# Editing a minibinder against a Bacillota cupin protein

The target was a cupin type-2 domain-containing protein from Bacillota.

Target sequence: MAFIEPNPIQATNKADGNGTITIVKLLTPAELDGKCDMYAKVIIPPLCSIGVHEHHGNTETYHILSGTALYNDNGQEVTIGAGTTTFCPDGEKHGIANPSKTEDLVFMALIIKK

Starting binder: SEEERETRRIIRRLEGTANNSQFLARILGEFFTVEDLEAVLGAPMSPKLRAIAEQVLPEQERREAAARANQ

In silico complex, binder last:
């Protein structure tokens, strides 16, 4: 199977974050093949967020495509933009917020199973 | 108006993060101009959000005045 239909879902208050975000799942469980929990494009509207959460049995990478993010790395917040790649190891915590009043924050998310 | 509708949307979203006062103060202080802060303060909002915005506004006024003096 060569082409996979994107599957957009919405999540409200994800990880006790703010607002409703769109998670565009790019691979189904079949293609993830027990290796990853998710490969997705995430769209966070202005002033919305994913709350700080801990990873258990997996790691998560974000790669910022556009917009500005306030990224929380184990309680320390840093401003990052397009081209930045973040990595949250198994057992650590991260979160991400869109501080813009007007522009979407868009990033790729990859969750690798341990 | 469209501006009033946008201001109410911004306030609702800021109120959604009101449980994290340090994070909220950072957003208002780093990403809102004096004009932005005045616009939201001109509309109804929760007492907690208002208190933080009122605390940040004079700091942002000083920053913008300093930036203009350097032009």
């Amino acid at each position: 199977m060569a082409f996979i239909e994107p599957n957009p879902i919405q999540a409200t208050n994800k990880a006790d974050g703010n607002g409703t975000i769109t998670i565009v799942k790019l691979l189904t469980p079949a293609e993830l093949d027990g290796k990853c929990d998710m490969y997705a494009k995430v769209i966070i509207p202005p002033l919305c967020s994913i709350g700080v959460h801990e990873h258990h049995g997996n790691t998560e990478t974000y790669h910022i495509l556009s917009g500005t993010a306030l990224y929380n790395d184990n309680g320390q917040e840093v401003t990052i933009g397009a081209g930045t790649t973040t990595f949250c190891p198994d057992g650590e915590k991260h979160g991400i917020a869109n501080p813009s009043k007007t522009e979407d924050l868009v990033f790729m998310a990859l969750i690798i199973k341990k | 108006s469209e501006e009033e509708r946008e201001t109410r949307r911004i306030i609702r979203r800021l109120e959604g993060t009101a449980n994290n006062s340090q994070f909220l103060a950072r957003i208002l202080g780093e990403f809102f101009t004096v004009e932005d802060l005045e616009a939201v303060l001109g509309a109804p909002m929760s007492p907690k959000l208002r208190a933080i915005a009122e605390q940040v506004l004079p700091e942002q006024e000083r920053r913008e005045a300093a930036a203009r003096a350097n032009q």

All structures and binding effects described here were predicted by computer, and none was measured in a laboratory.

## Round 1: G16->S, T17->S, F23->S and D36->V

In the starting binder, the first baseline, these edits sharply reduced predicted binding. Binder F23 had rested against target L70, E77 and A97, D36 had formed a salt bridge with target K101, and G16 and T17 had lain beside target N18. The variant could not be placed reliably. Losing both a ring and a charge may have been costly, but neither loss was tested alone.

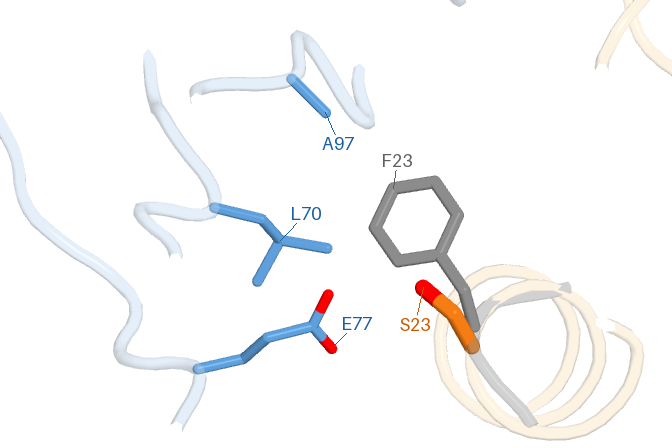
F23->S overlaid on the earlier pose, with the old side chain gray, the new one orange, and target L70, E77 and A97 blue. Only one of the repeated predictions is pictured each time, with dashes for its possible hydrogen bonds; the discussion ignores those that don't recur across predictions.

## Round 2: R13->N, F23->R, L28->F and D36->E

With these edits, the binder was predicted to outperform the baseline, and it became the new one. In its second helix, R23 exchanged phenylalanine's packing against target L70 and E77 for a salt bridge to E77, a plausible match for that acidic spot. Binder N13 kept the hydrogen bonds to target N18 and P46 but lost contact with C48. Binder E36 preserved the bridge to target K101, while F28 made no lasting contact. No single edit could be credited.

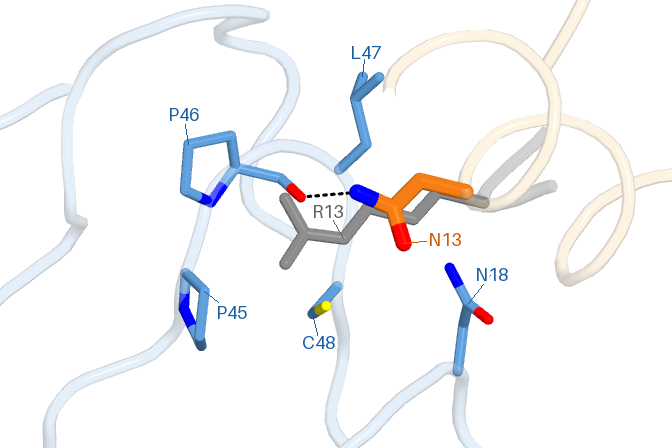
R13->N beside target N18, P46, L47 and C48.

## Round 3: T17->I and R23->V

This pair sent computed binding far below the baseline. Binder I17 settled against target N18, but V23 only grazed target L70 and E77, giving up the salt bridge and the contact with A97. A short, neutral valine cannot pair with a carboxylate, which probably contributed.

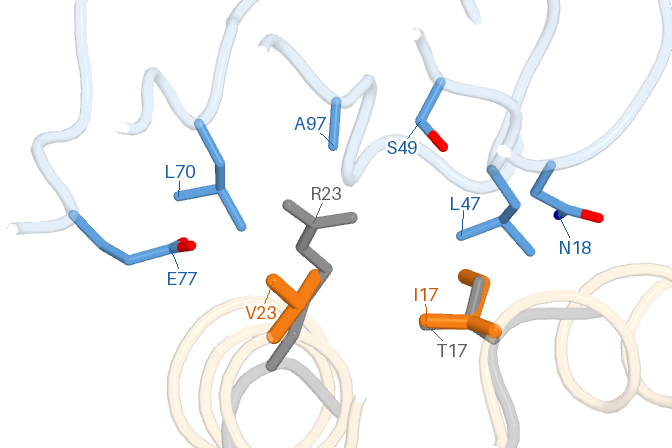
R23->V and T17->I with target N18, L47, L70, E77 and A97.

## Round 4: N13->R, F28->L, E35->D and E36->D

Relative to the baseline, this variant was expected to bind far worse. The binder shifted, and R13 hydrogen-bonded to the backbone of target K101 instead of N18 and P46. The unedited binder R23 lost its bridge to target E77, although D36 still paired with target K101. Binder L28 and D35 had no stable contacts. The damage seemed to extend beyond the edited sites.

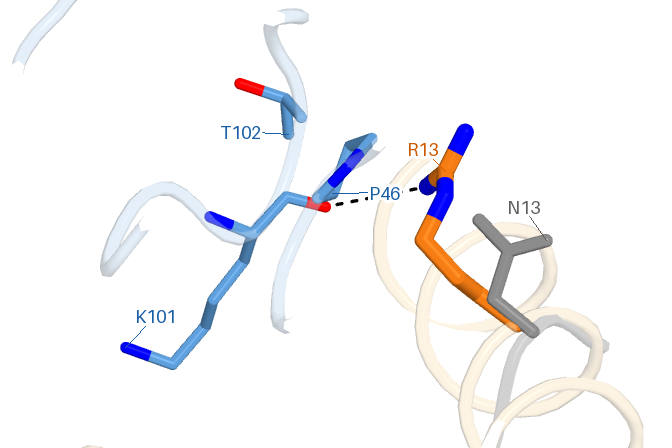
N13->R near target P46, K101 and T102, with the old binder overlaid on the new pose.

## Round 5: G16->L

With G16->L, the modelled binder bound much more weakly than the baseline. In the first helix, glycine had only brushed target N18, whereas leucine packed against it and formed a backbone hydrogen bond. Binder N13 lost its own bond to that residue. The added bulk may have disturbed a close fit, despite new contacts elsewhere.

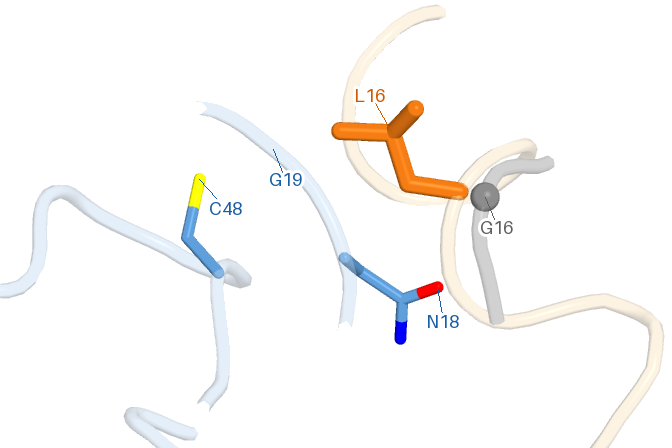
G16->L beside target N18, G19 and C48.

## Round 6: I27->R

For the I27->R variant, predicted binding strength grew, and the edit was kept. In the second helix, isoleucine had touched target P99. Arginine instead lay against target L70 and joined binder R23 in pairing with target E77. Its long carbon stem and charged tip probably suited these neighbouring nonpolar and acidic residues.

The binder also shifted. Its T17 gained hydrogen bonds to target N18 and the L47 backbone, and its N20 to the target D16 backbone, while its R26 lost contact with target L70 and a bond to E77.

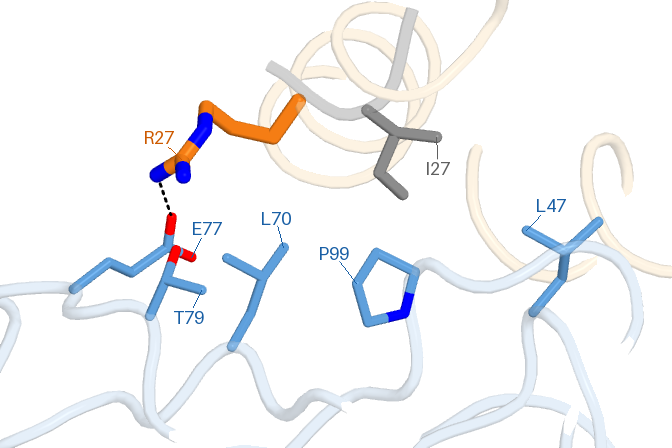
I27->R with target L70, E77 and P99.

## Round 7: F32->D

In this binder, F32->D greatly reduced predicted binding. The phenylalanine, in the loop after the second helix, had leaned on target K101. Aspartate might seem a natural partner for lysine, yet no dependable bound arrangement emerged. The ring probably mattered for covering the lysine's nonpolar stem.

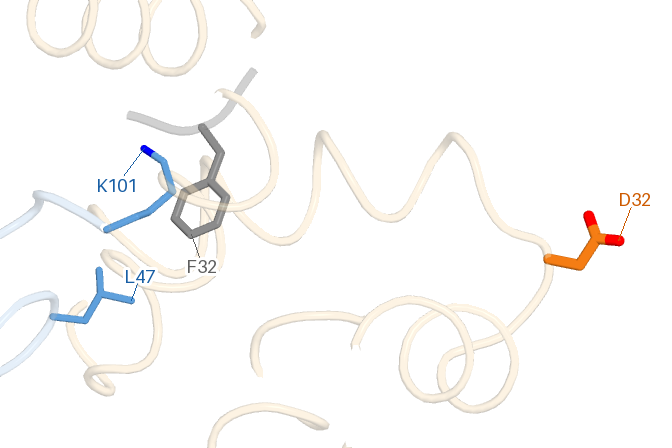
F32->D overlaid on the earlier pose, beside target L47 and K101.

## Round 8: F32->I

The F32->I binder fell far short of the baseline in the predictions. Isoleucine kept the site beside target K101 hydrophobic, but the binder's placement became uncertain. This suggested that the ring's size or flat shape mattered too.

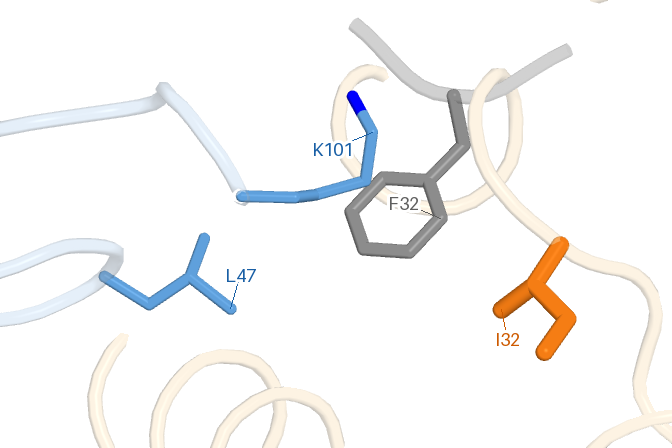
F32->I overlaid on the earlier pose, near target L47 and K101.

## Round 9: E6->D, L14->A, F31->M and E36->S

These edits took computed binding steeply down from the baseline. Binder L14 had packed against target L47, F31 against target L70 and P99, and E36 had paired with target K101. Binder E6 had been peripheral. No convincing complex formed in the model, perhaps because several supports were trimmed together.

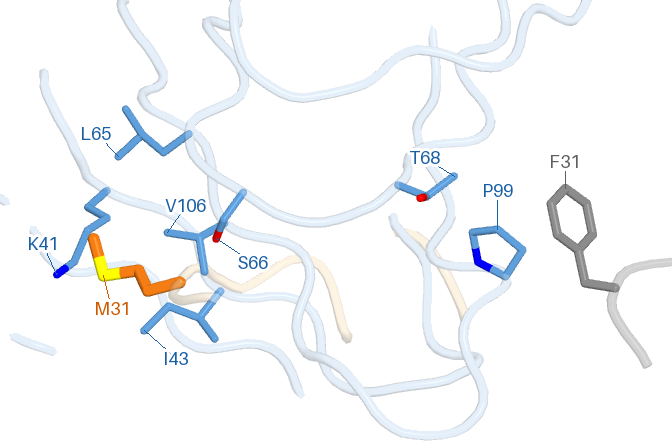
F31->M overlaid on the earlier pose, with target residues including L65, T68 and P99.

## Round 10: L24->S, R27->I, F31->S and E36->A

Compared with the baseline, this combination was predicted to bind far worse. Small, polar serines replaced binder L24, which had covered target A97, and F31, which had covered target L70 and P99. The other edits removed charges facing target E77 and K101. Without a trustworthy structure or single edits, these losses could not be separated.

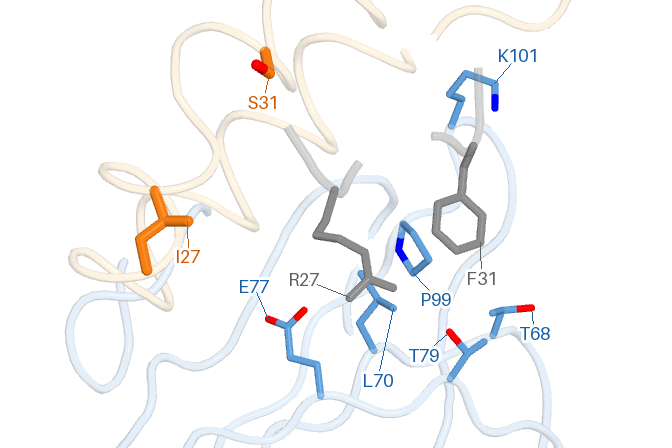
F31->S and R27->I overlaid on the earlier pose, near target L70, E77, P99 and K101.

## Round 11: N20->R and F28->Y

This binder was computed to bind much more weakly than the baseline. Binder N20 had hydrogen-bonded to the target backbone at D16 and G17, and F28 by now nestled among target L47, L70, A97, N98 and P99. The variant's position was unresolved. Burying tyrosine's hydroxyl in that mostly nonpolar patch may have been costly, as may replacing the compact asparagine.

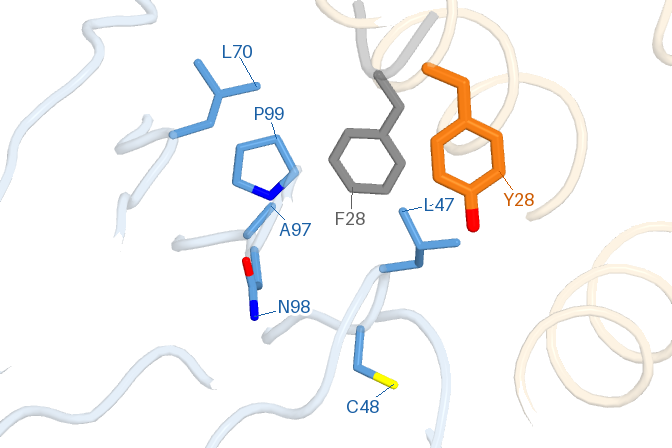
F28->Y among target L47, L70, A97, N98 and P99.

## Round 12: G16->S, N20->Y, F28->Y and E36->W

For this variant, expected binding strength shrank drastically, and no clear binding mode remained. Tyrosine again replaced binder F28, while G16 and N20 grew larger beside the target's D16 to N18 loop. Tryptophan also removed the charge facing target K101. Any of these could have contributed.

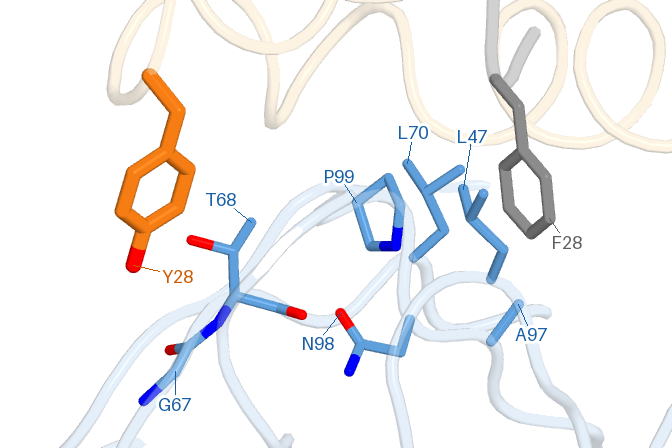
F28->Y overlaid on the earlier pose, with target L47, L70, A97 and P99.

## Round 13: E6->D and F32->E

Together, these edits severely reduced predicted binding and left the binder's placement in doubt. Binder E6 had only skimmed target K101 and T102, so losing the F32 ring was the likelier cause, consistent with rounds 7 and 8.

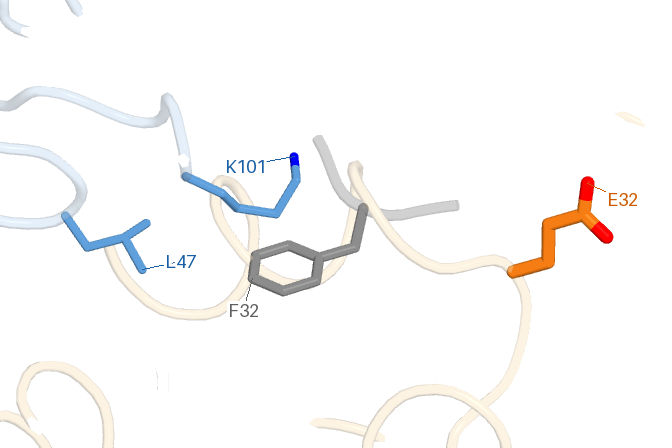
F32->E overlaid on the earlier pose, beside target L47 and K101.

## Round 14: R8->K and M45->I

With this pair, the binder outperformed the baseline in the predictions, and both edits were carried forward. Neither binder position 8, in the first helix, nor 45, in a loop, held a lasting target contact before or after. The contacts did not explain the gain.

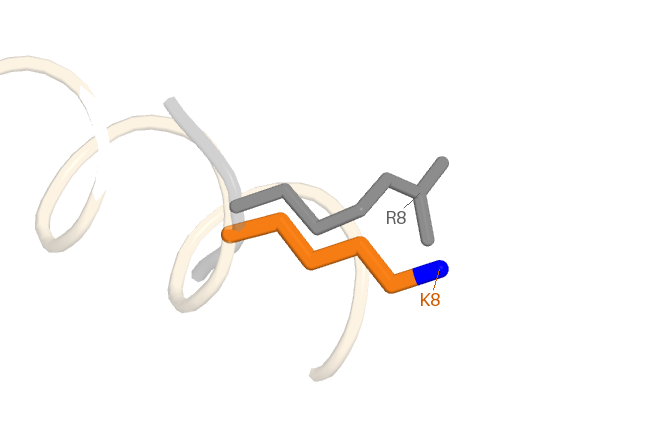
R8->K, with no target residue close enough to draw.

## Round 15: R9->Q, L14->Y, R23->Y and F31->H

These edits left modelled binding far below the baseline, with no reliable complex. Binder R9 had made no consistent contact, but L14 had met target L47, R23 had paired with target E77, and F31 had lain on target L70 and P99. Extra bulk, lost charge and a more polar ring, respectively, were all plausible penalties.

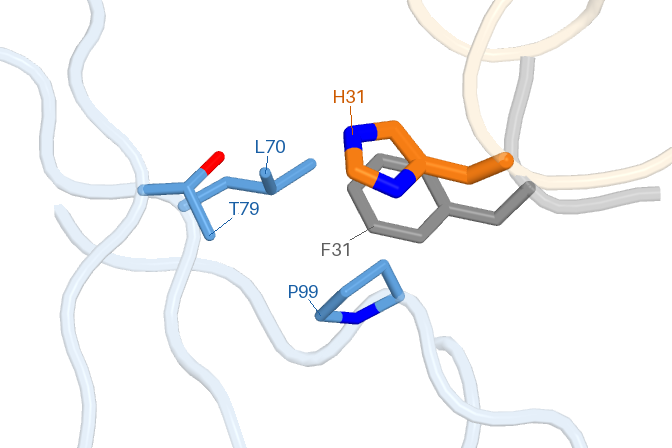
F31->H near target L70, T79 and P99.

## Round 16: N13->T and R23->N

Relative to the baseline, this pair was expected to bind much worse, and its bound geometry was uncertain. Branched threonine may have upset binder N13's hydrogen bonds to target N18 and P46. Neutral asparagine, like valine earlier, could not replace binder R23's salt bridge to target E77.

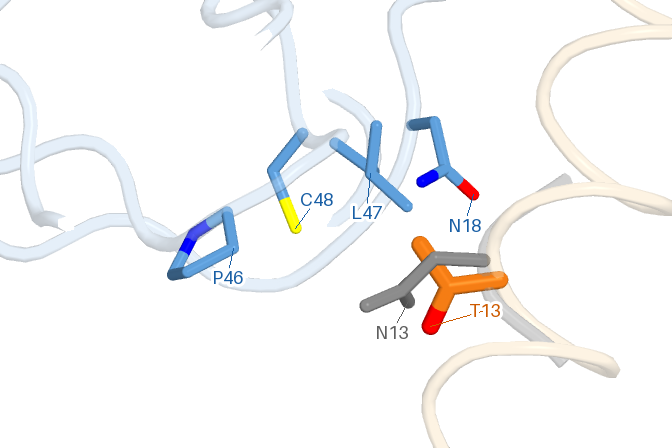
N13->T overlaid on the earlier pose, beside target N18, P46, L47 and C48.

## Round 17: F28->S

The F28->S binder was predicted to bind far more weakly than the baseline and could not be positioned with confidence. Serine presumably left bare the target patch around L47, L70, A97 and P99. This lone edit isolated the importance of binder F28.

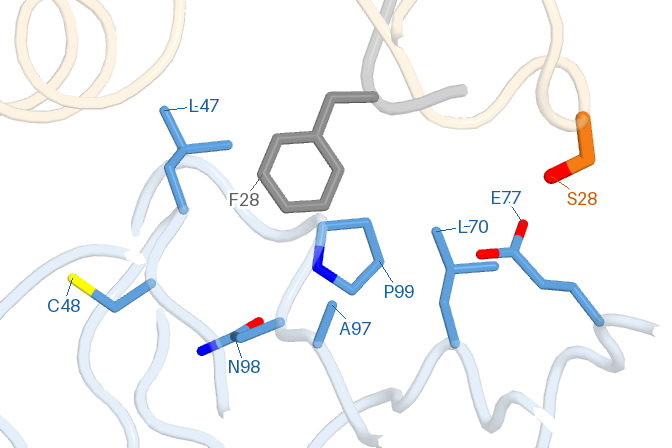
F28->S overlaid on the earlier pose, among target L47, L70, A97, N98 and P99.

## Round 18: R9->E and L24->H

For this variant, computed binding strength shrank sharply, leaving no credible bound structure. Polar histidine may have suited target A97 less well than binder L24 had. However, the charge reversal at binder position 9 could not be excluded, despite its lack of stable contacts.

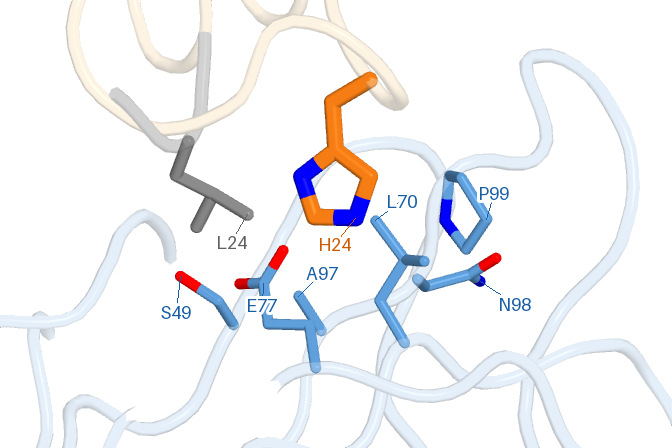
L24->H overlaid on the earlier pose, near target S49, L70, E77 and A97.

## Round 19: A25->V

In this binder, A25->V greatly reduced predicted binding and made the placement unreliable. Binder A25, in the second helix, had no persistent target contact, so the interface offered no explanation. The larger, branched valine might have disturbed the binder's own fold.

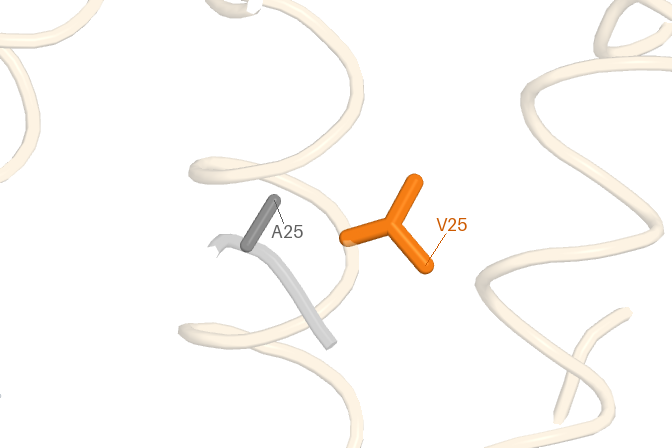
A25->V overlaid on the earlier pose, with no target residue close enough to draw.

## The best design and what the target favored

The round 14 design was best overall, with far better predicted binding than the start and a confidently modelled interface. It carried R8->K, R13->N, F23->R, I27->R, L28->F, D36->E and M45->I.

Final binder: SEEERETKRIIRNLEGTANNSQRLARRFGEFFTVEELEAVLGAPISPKLRAIAEQVLPEQERREAAARANQ

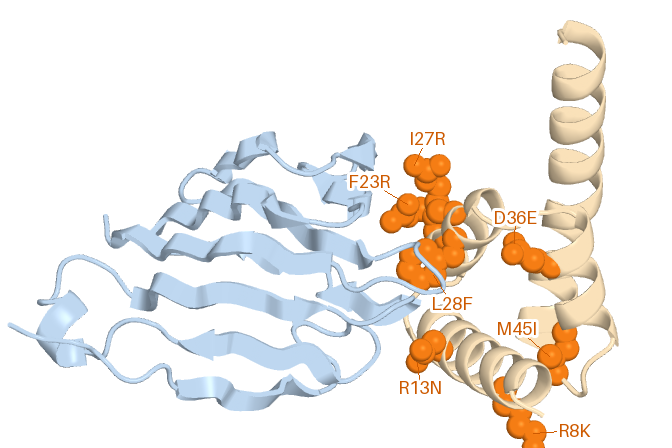
The whole final complex, with the target pale blue, the binder pale orange and side chains that differ from the start as orange spheres.

The predictions favored a hydrophobic centre over target L47, L70, A97 and P99. Binder F28, F31 and F32 supplied aromatic rings, supported by aliphatic I10, L14 and L24. Single edits made the clearest case for F28 and F32.

Around that centre, they favored complementary charges: arginines at binder positions 23 and 27 for target E77, with R27 tested alone, and an acidic residue at 36 for target K101. Compact polar residues at binder N13, T17 and N20 provided hydrogen bonds to the target backbone at P46, L47 and G17, respectively.

The predictions disfavored replacing the rings with small or polar side chains, adding bulk at binder G16 or A25, and combinations that removed the salt bridges. Even hydrophobic isoleucine could not stand in for binder F32.